Fitting an antibody to the sheet of CyaY

The surface this antibody covers is a stretch of beta sheet, with exposed hydrophobic side chains bordered by polar and charged loops. It belongs to CyaY, an iron-sulfur cluster assembly protein from Pseudoalteromonas atlantica. Every structure and effect on binding here comes from computation, not experiment.

The target sequence: MNDSQYHQLIDDLLINLEEMLDDVEADIDYESASSILTLIFVNGSKIIINKQPPLHQLWVATKFNGHHFNYQDGLWIDERTGVEFWQFMNDAASKQAEVPVSFPRPTE

The starting antibody Fv: VH: QVQLQESGPGLVKPSQTLSLTCSFSGFSVSNIFLIIGWIRQPSGKGLEWLAHIFISFDEFYNPSLKSRLTISKDTSKNQVSLKITSVTAADTAVYFCARFLFYYTPIDSWGQGTLVTVSS VL: DIQMTQSTSSLSASVGDRVTITCRASQSISGDLNWYQQKPGKAVKLLIYWASSLESGVPSRFSGSGSGTDYTLTISSLQQEDFATYFCQQGLNWTTTFGQGTKLEIK

Here is the predicted structure of the unmutated complex.
Amino acid sequence: MNDSQYHQLIDDLLINLEEMLDDVEADIDYESASSILTLIFVNGSKIIINKQPPLHQLWVATKFNGHHFNYQDGLWIDERTGVEFWQFMNDAASKQAEVPVSFPRPTE
Amino acid sequence: QVQLQESGPGLVKPSQTLSLTCSFSGFSVSNIFLIIGWIRQPSGKGLEWLAHIFISFDEFYNPSLKSRLTISKDTSKNQVSLKITSVTAADTAVYFCARFLFYYTPIDSWGQGTLVTVSS
Amino acid sequence: DIQMTQSTSSLSASVGDRVTITCRASQSISGDLNWYQQKPGKAVKLLIYWASSLESGVPSRFSGSGSGTDYTLTISSLQQEDFATYFCQQGLNWTTTFGQGTKLEIK
């Protein structure tokens, strides 16, 4: 994966997530600036998502820990746990929203 | 390339507030996942984590000390500061500034430390 | 809160010896265990991260292993410069804790 492909993949992912956040029933605010996406939950907790271009990674900080995602066969996969990004986000956002949250995965 | 330098008062009287400053260089404060924090070591004793702060996210504190700790940042000066209120002799220690890595918090860069003595 | 225990506070060894230092967590930490070397008057140095990954610039005689609650740091052939205090640290969550340290002394 070259740098141009990397940036395109992350930019598309962030746009898709923003569109999904507009549609979820849970009350989740978000702020987007310079390819940084911050989710803000009713309880005041946050999830922050950003590029890590030197490593071609997607980095996510939750209330609980930081996570590195690598792109593998069309999916973003947590480097240590093997959990896929959208599955991870459903779990993390549900915990921080304190109600069930489900992001519909983008189809390709 | 990362450099971390602690600055502190040397001597603090009991019941006062201890203030420490970490000046850092060799990386960009625009990195939202940059984490700077503090560890202390009383003479002849082990290491105790105090707090750390993301430059662009949140701060986290040792739960046993949280009511006495405040960590803050000044990105225009490349500084992170720690305050410890109501100090006692038990707060006498060498205080280290450090860079914590984002992924499961290994500490890859440590300052040389600054001694703070709490004494009447 | 996760307590880290280094049951041996002091260990004597000779140059050339194989040395192991142990660290135990109060609950499973899933391999999120780091090792540090401290010498008097010197900056603390990261040796091993994520249980078994060797930090850049650290000699290959250092290795780490373990899982769950039980972790070890091994020095395969002790050198003069390896006499120091060694600490483990867990990083499972944003909060972190250290073991009490193991001082490695010349015999």
């Amino acid at each position: 994966m070259n740098d141009s492909q990397y940036h395109q993949l992350i930019d598309d992912l962030l746009i898709n997530l923003e569109e999904m956040l507009d549609d979820v029933e849970a009350d989740i605010d978000y702020e987007s600036a310079s390819s940084i996406l911050t989710l803000i939950f009713v309880n005041g907790s946050k999830i922050i998502i950003n590029k890590q271009p030197p490593l071609h990674q997607l980095w996510v900080a939750t209330k609980f820990n930081g996570h590195h995602f690598n792109y593998q066969d069309g999916l973003w996969i947590d480097e240590r746990t093997g959990v896929e990004f959208w599955q991870f986000m459903n779990d993390a956002a549900s915990k921080q929203a304190e109600v069930p949250v489900s992001f519909p995965r983008p189809t390709e | 390339q990362v450099q971390l330098q602690e600055s502190g008062p040397g001597l603090v009287k009991p019941s006062q507030t201890l203030s420490l400053t970490c000046s850092f260089s060799g990386f960009s404060v625009s990195n939202i996942f940059l984490i700077i924090g503090w560890i202390r070591q009383p003479s002849g004793k082990g290491l105790e984590w105090l707090a750390h702060i993301f430059i662009s996210f949140d701060e986290f504190y040792n739960p046993s000390l949280k009511s006495r700790l405040t960590i803050s940042k000044d990105t225009s000066k490349n500084q992170v500061s720690l305050k410890i209120t109501s100090v006692t002799a038990a707060d006498t220690a060498v205080y280290f500034c450090a860079r914590f890595l984002f992924y499961y918090t290994p500490i890859d860069s440590w300052g040389q430390g600054t001694l703070v003595t709490v004494s009447s | 809160d996760i307590q880290m225990t280094q049951s041996t506070s002091s260990l004597s060894a000779s140059v050339g010896d194989r040395v192991t230092i142990t660290c135990r967590a109060s609950q499973s930490i899933s391999g999120d265990l780091n090792w540090y070397q401290q010498k008097p008057g010197k900056a603390v140095k990261l040796l091993i991260y994520w249980a078994s990954s060797l930090e850049s610039g650290v000699p290959s005689r250092f290795s780490g292993s373990g899982s769950g609650t039980d972790y070890t740091l091994t020095i395969s052939s002790l050198q003069q410069e390896d006499f120091a205090t060694y600490f483990c640290q867990q990083g499972l969550n944003w909060t972190t804790t250290f073991g009490q340290g193991t001082k490695l002394e010349i015999k």

Antibody residues are marked HC (heavy chain) or LC (light chain), and unmarked residues are CyaY's. Numbering runs sequentially along each chain.

The first mutant combines HC F102V, HC Y103H and LC W94Y. HC F102 covers the sheet around W59, HC Y103 lies against H68 and R80, and LC W94 rests on A61 and the F64 loop. Predicted affinity weakens sharply. No reliable pose emerges, perhaps because shrinking these aromatics together removes too much packing. The starting antibody remains the best design so far.

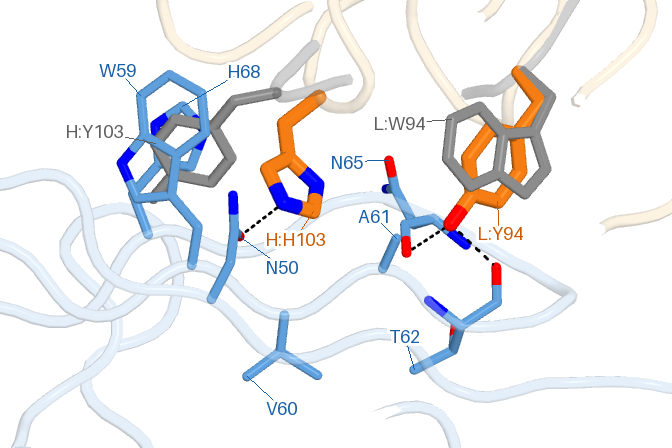
HC Y103H and LC W94Y, with old side chains in gray, new ones in orange, and target residues including W59, A61 and H68 in blue. These views use one predicted model apiece and draw its polar contacts as dashes; a bond that most other predictions lack is treated as absent in the text.

Next come HC F33Y, HC F102Y and HC Y103L. HC F33 touches I48, N50 and W59, while the other two share G66 through H68. Computed binding is about unchanged, and the mutant is set aside. HC Y33 adds hydrogen bonds to N50 and the sheet's backbone, and HC L103 takes over surface that HC Y102 gives up, so gains and losses may cancel.

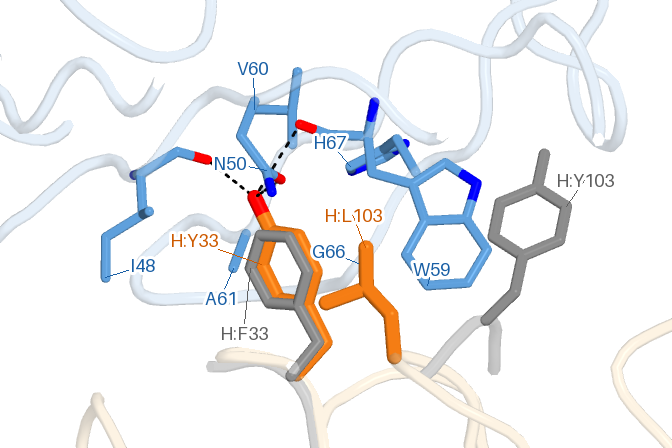
HC Y103L and HC F33Y, shown with I48, N50 and W59.

HC Y103K and LC S30I replace a tyrosine that hydrogen bonds to D78 and a serine with a backbone hydrogen bond to R80. The pair seems favorable to modelled binding, and both are kept. HC K103 lies along W59 and H68 and forms a salt bridge with E79, while LC I30 leans on R80. Lysine's flexible stem and charged tip may suit this border between aromatic and polar surface, though either substitution could be responsible.

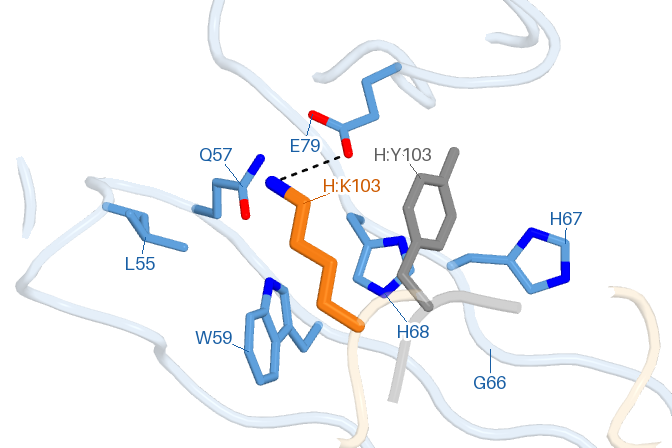
HC Y103K, shown with W59, H68 and E79.

LC D32I and LC N93E change an aspartate that grazes R80 and an asparagine that hydrogen bonds to N65. Expected affinity drops steeply, so neither is kept. Without a dependable pose, the contacts cannot say why.

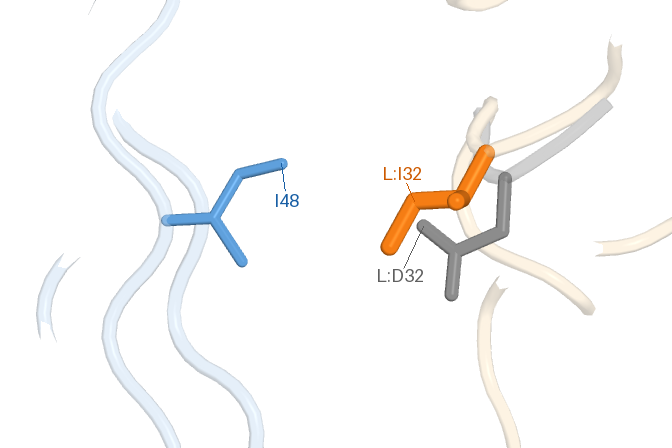
LC D32I, with the earlier binder overlaid on the new pose and I48 drawn.

LC N93E is then paired with LC T95V, where the threonine has no lasting contact. Against the best design so far, predicted binding probably deteriorates, and the pair is dropped. LC E93 only brushes F64 and N65, and LC V95 stays clear. Losing the N65 hydrogen bond may outweigh new contacts with E79 and R80 elsewhere.

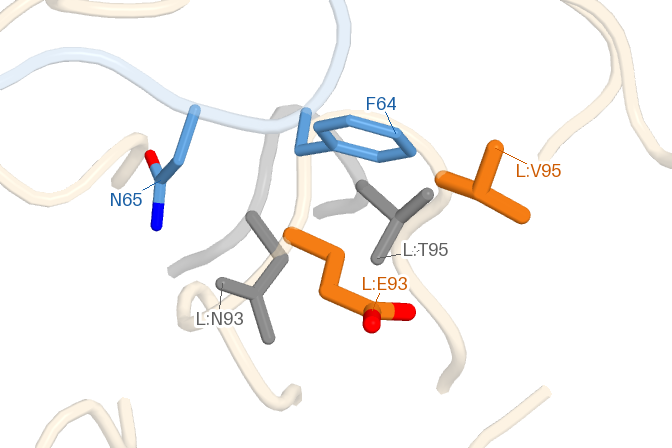
LC N93E and LC T95V, shown with F64 and N65.

Another mutant joins HC F57M, HC K103Y and LC D32K. HC F57 spans K46, I48, A61 and T62, HC K103 pairs with E79, and LC D32 skims R80. The set appears unfavorable to computed binding and is discarded. HC Y103 and LC K32 both engage E79, but HC M57 reaches only I48 and A61, and LC W94 loses its hydrogen bond to T62. The new polar contacts may not repay those losses.

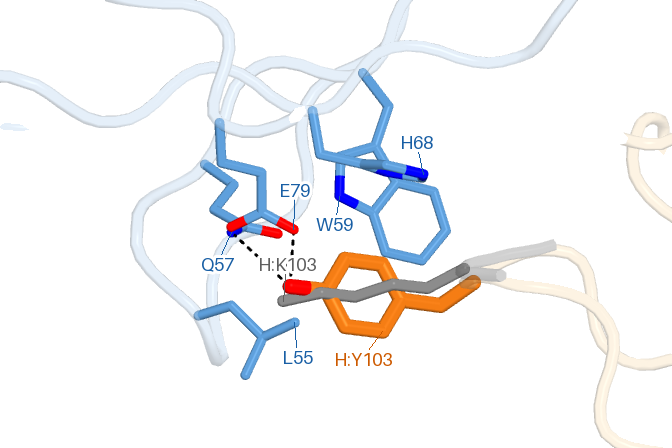
HC K103Y, shown with Q57, W59, H68 and E79.

HC F57Q and HC K103H again replace the ring over I48 and the lysine beside E79. Predicted affinity weakens, so the old residues stay. HC Q57 makes no stable contact, and HC H103 touches H68 and E79 without a salt bridge. Lost hydrophobic cover on the sheet is a plausible cause.

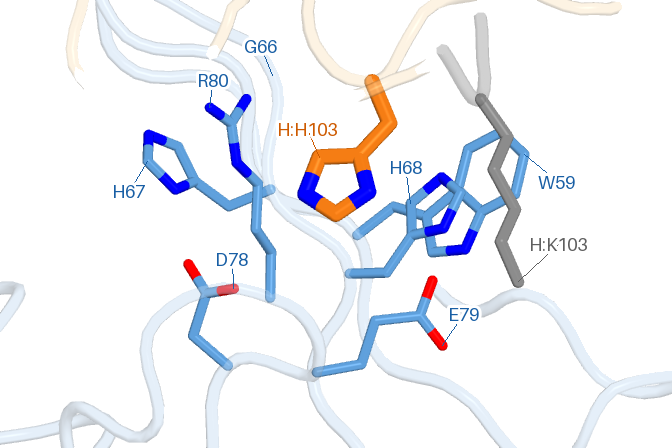
HC K103H, shown with G66, H67, H68 and E79.

HC F60I, at a residue that just reaches K63, comes with HC K103Y and LC N93S, which replace the partners of E79 and N65. Relative to the best design so far, modelled binding deteriorates badly, and all three are dropped. The pose is too uncertain to assign blame.

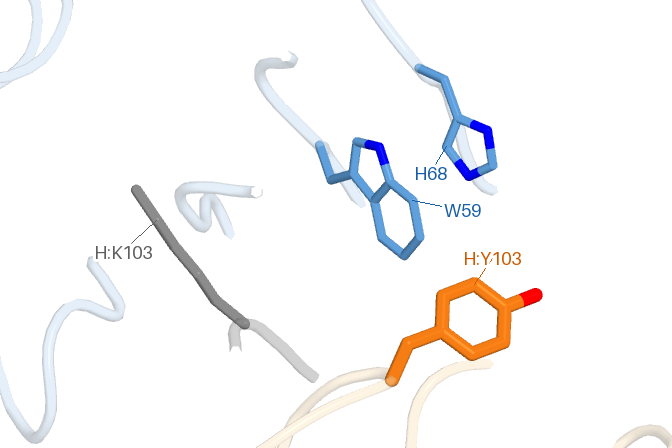
HC K103Y, with the earlier binder overlaid on the new pose and W59 and H68 drawn.

HC F57Q returns with HC F102H, changing the ring over I48 and the one against W59, A61, G66 and H68. The combination looks strongly unfavorable to predicted binding and is rejected. No trustworthy pose results. Polar side chains may be poor stand-ins for phenylalanine on this greasy surface.

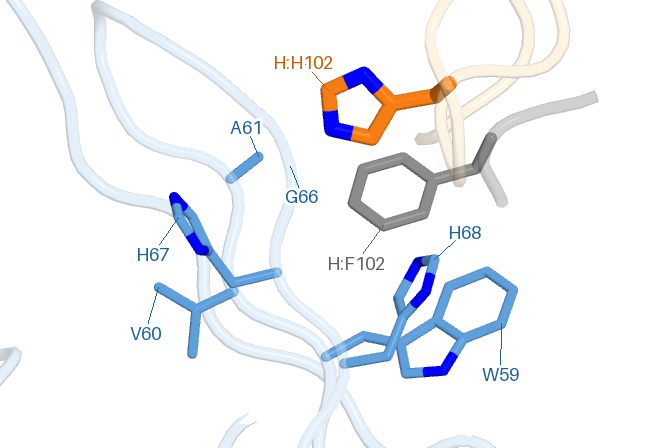
HC F102H, shown with W59, A61 and H68.

LC W50K and LC L92I alter a tryptophan that now has no consistent contact and a leucine that grazes N65 and R80. Expected affinity improves, and both carry forward. LC K50 stays off the target, while LC I92 makes a backbone hydrogen bond to N65. LC W94 also bonds backbone to backbone with F64, and HC K103 reaches Q57, suggesting that the loops settle more snugly.

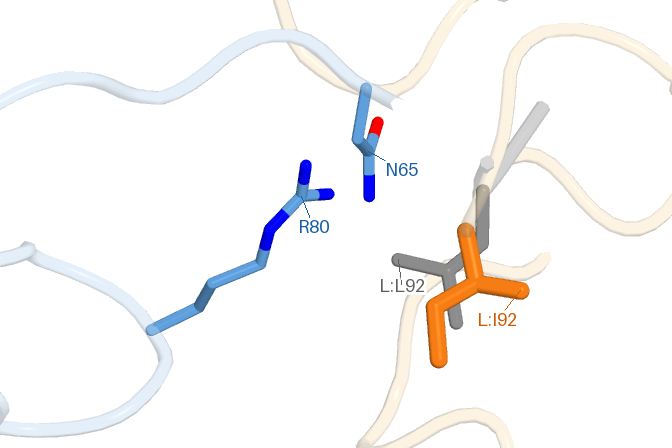
LC L92I, shown with N65 and R80.

HC S56L, LC D32I and LC S52D follow. HC S56 brushes I48, LC D32 now forms a salt bridge with R80, and LC S52 has no regular partner. Computed binding stays about level with the best design so far, which is retained. HC L56 only skims I36 and I48, and LC D52 remains free. LC I32 still rests against R80, so the salt bridge may be dispensable.

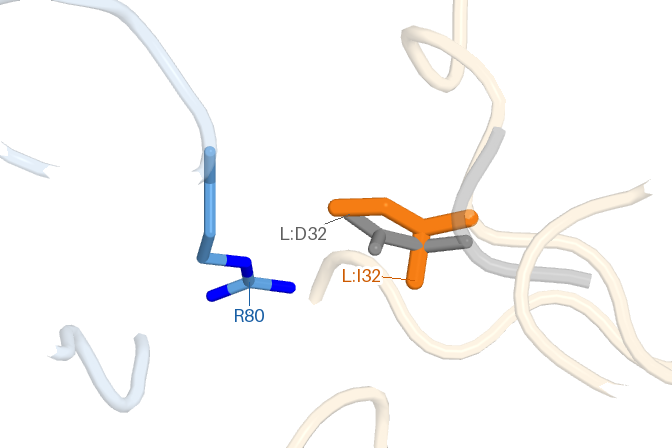
LC D32I, shown with R80.

LC D32I next replaces that R80 partner alongside HC L101D and HC P106N, at loop positions without steady contacts. This set seems favorable to modelled binding and is adopted. LC I32 lies against R80 and LC N93 regains its bond to N65, although the HC K103 salt bridge and the LC I30 contact disappear. Neither new HC residue engages CyaY, so the contacts leave the gain unexplained, and loop shape is one possibility.

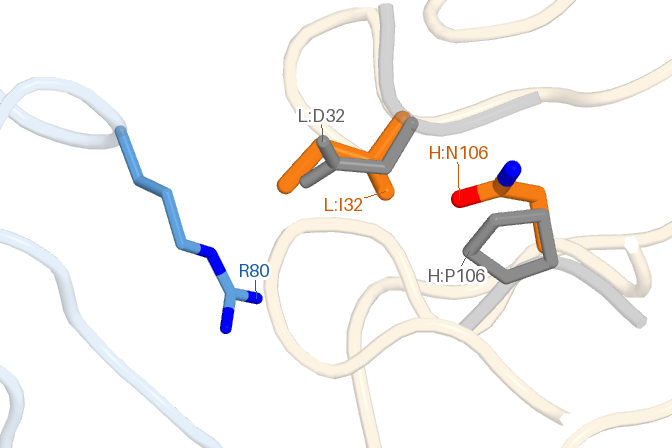
LC D32I and HC P106N, shown with R80.

LC S52D, LC N93E and LC T95V are tried together. Of the old residues, only LC N93 holds the target, through N65. Predicted affinity improves, and all three are kept. LC E93 merely grazes F64 and N65, the other two stay clear, and HC K103 gains a backbone hydrogen bond to R80. Since two of these substitutions probably hurt as a pair earlier, LC S52D or the changed background may make the difference.

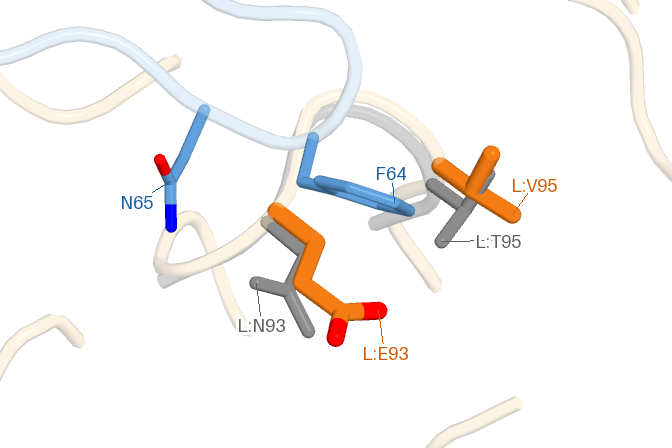
LC N93E and LC T95V, shown with F64 and N65.

HC F57M and LC W94L replace the ring over I48 and the tryptophan that lies along the F64 loop and hydrogen bonds to its backbone. Compared with the best design so far, computed binding deteriorates severely, and the rings stay. There is no reliable pose, but smaller side chains plausibly cover less surface, and leucine's cannot donate a hydrogen bond.

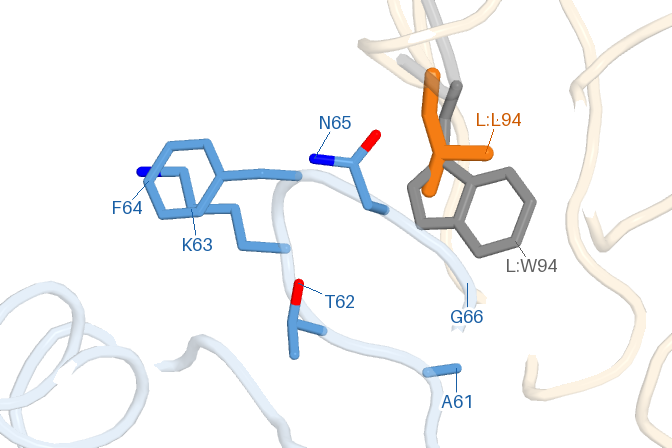
LC W94L, shown with A61, T62, F64 and N65.

HC F60Y and HC K103Y change a phenylalanine that skims T62 and K63 and the lysine contacting Q57, W59, H68 and R80. They appear highly unfavorable to predicted binding and are discarded. HC Y60 hydrogen bonds to the K63 backbone, but HC Y103 loses the bonds to Q57 and R80, and packing thins at I48, V60 and T62. The added bulk may shift the heavy chain on the sheet.

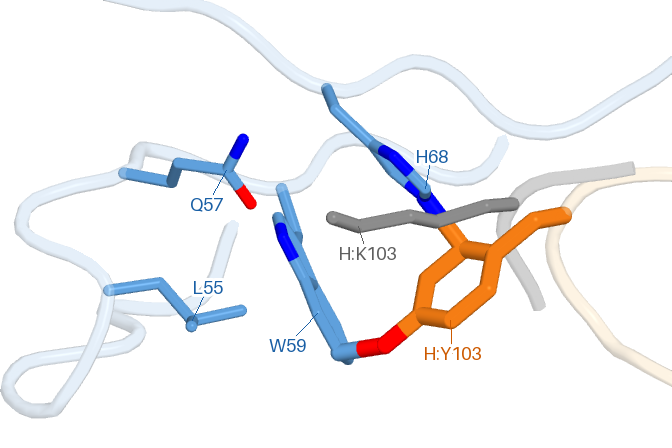
HC K103Y, shown with Q57, W59 and H68.

The best design overall carries HC L101D, Y103K and P106N, with LC S30I, D32I, W50K, S52D, L92I, N93E and T95V. It is predicted to bind far better than the start, with a confidently modelled interface.

Its sequence: VH: QVQLQESGPGLVKPSQTLSLTCSFSGFSVSNIFLIIGWIRQPSGKGLEWLAHIFISFDEFYNPSLKSRLTISKDTSKNQVSLKITSVTAADTAVYFCARFDFKYTNIDSWGQGTLVTVSS VL: DIQMTQSTSSLSASVGDRVTITCRASQSIIGILNWYQQKPGKAVKLLIYKADSLESGVPSRFSGSGSGTDYTLTISSLQQEDFATYFCQQGIEWVTTFGQGTKLEIK

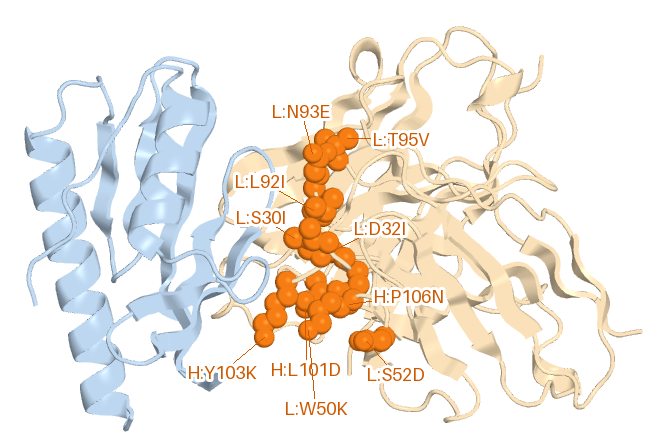
The whole complex, with CyaY in pale blue, the antibody in pale orange and substituted side chains as orange spheres.

For this target, the predictions favor large hydrophobic side chains on the sheet: HC I32, HC F33, HC F57 and HC F102 across I48, W59 and A61. They favor tryptophan at LC 94, which both covers the F64 loop and bonds to its backbone. Polar residues suit the rim, where HC D58 pairs with K46, HC K103 reaches Q57, and HC Y104 bonds to H68 and E79. R80 can be met without an acid, through packing from LC I32 and a backbone hydrogen bond from LC I92.

They argue against giving up the aromatics at HC 57 or LC 94, putting valine or histidine at HC 102, and trading the HC 103 lysine for a ring. Every mutant changes several residues, so these preferences are inferred from combinations, and a substitution that disappoints in one setting can be part of a predicted gain in another.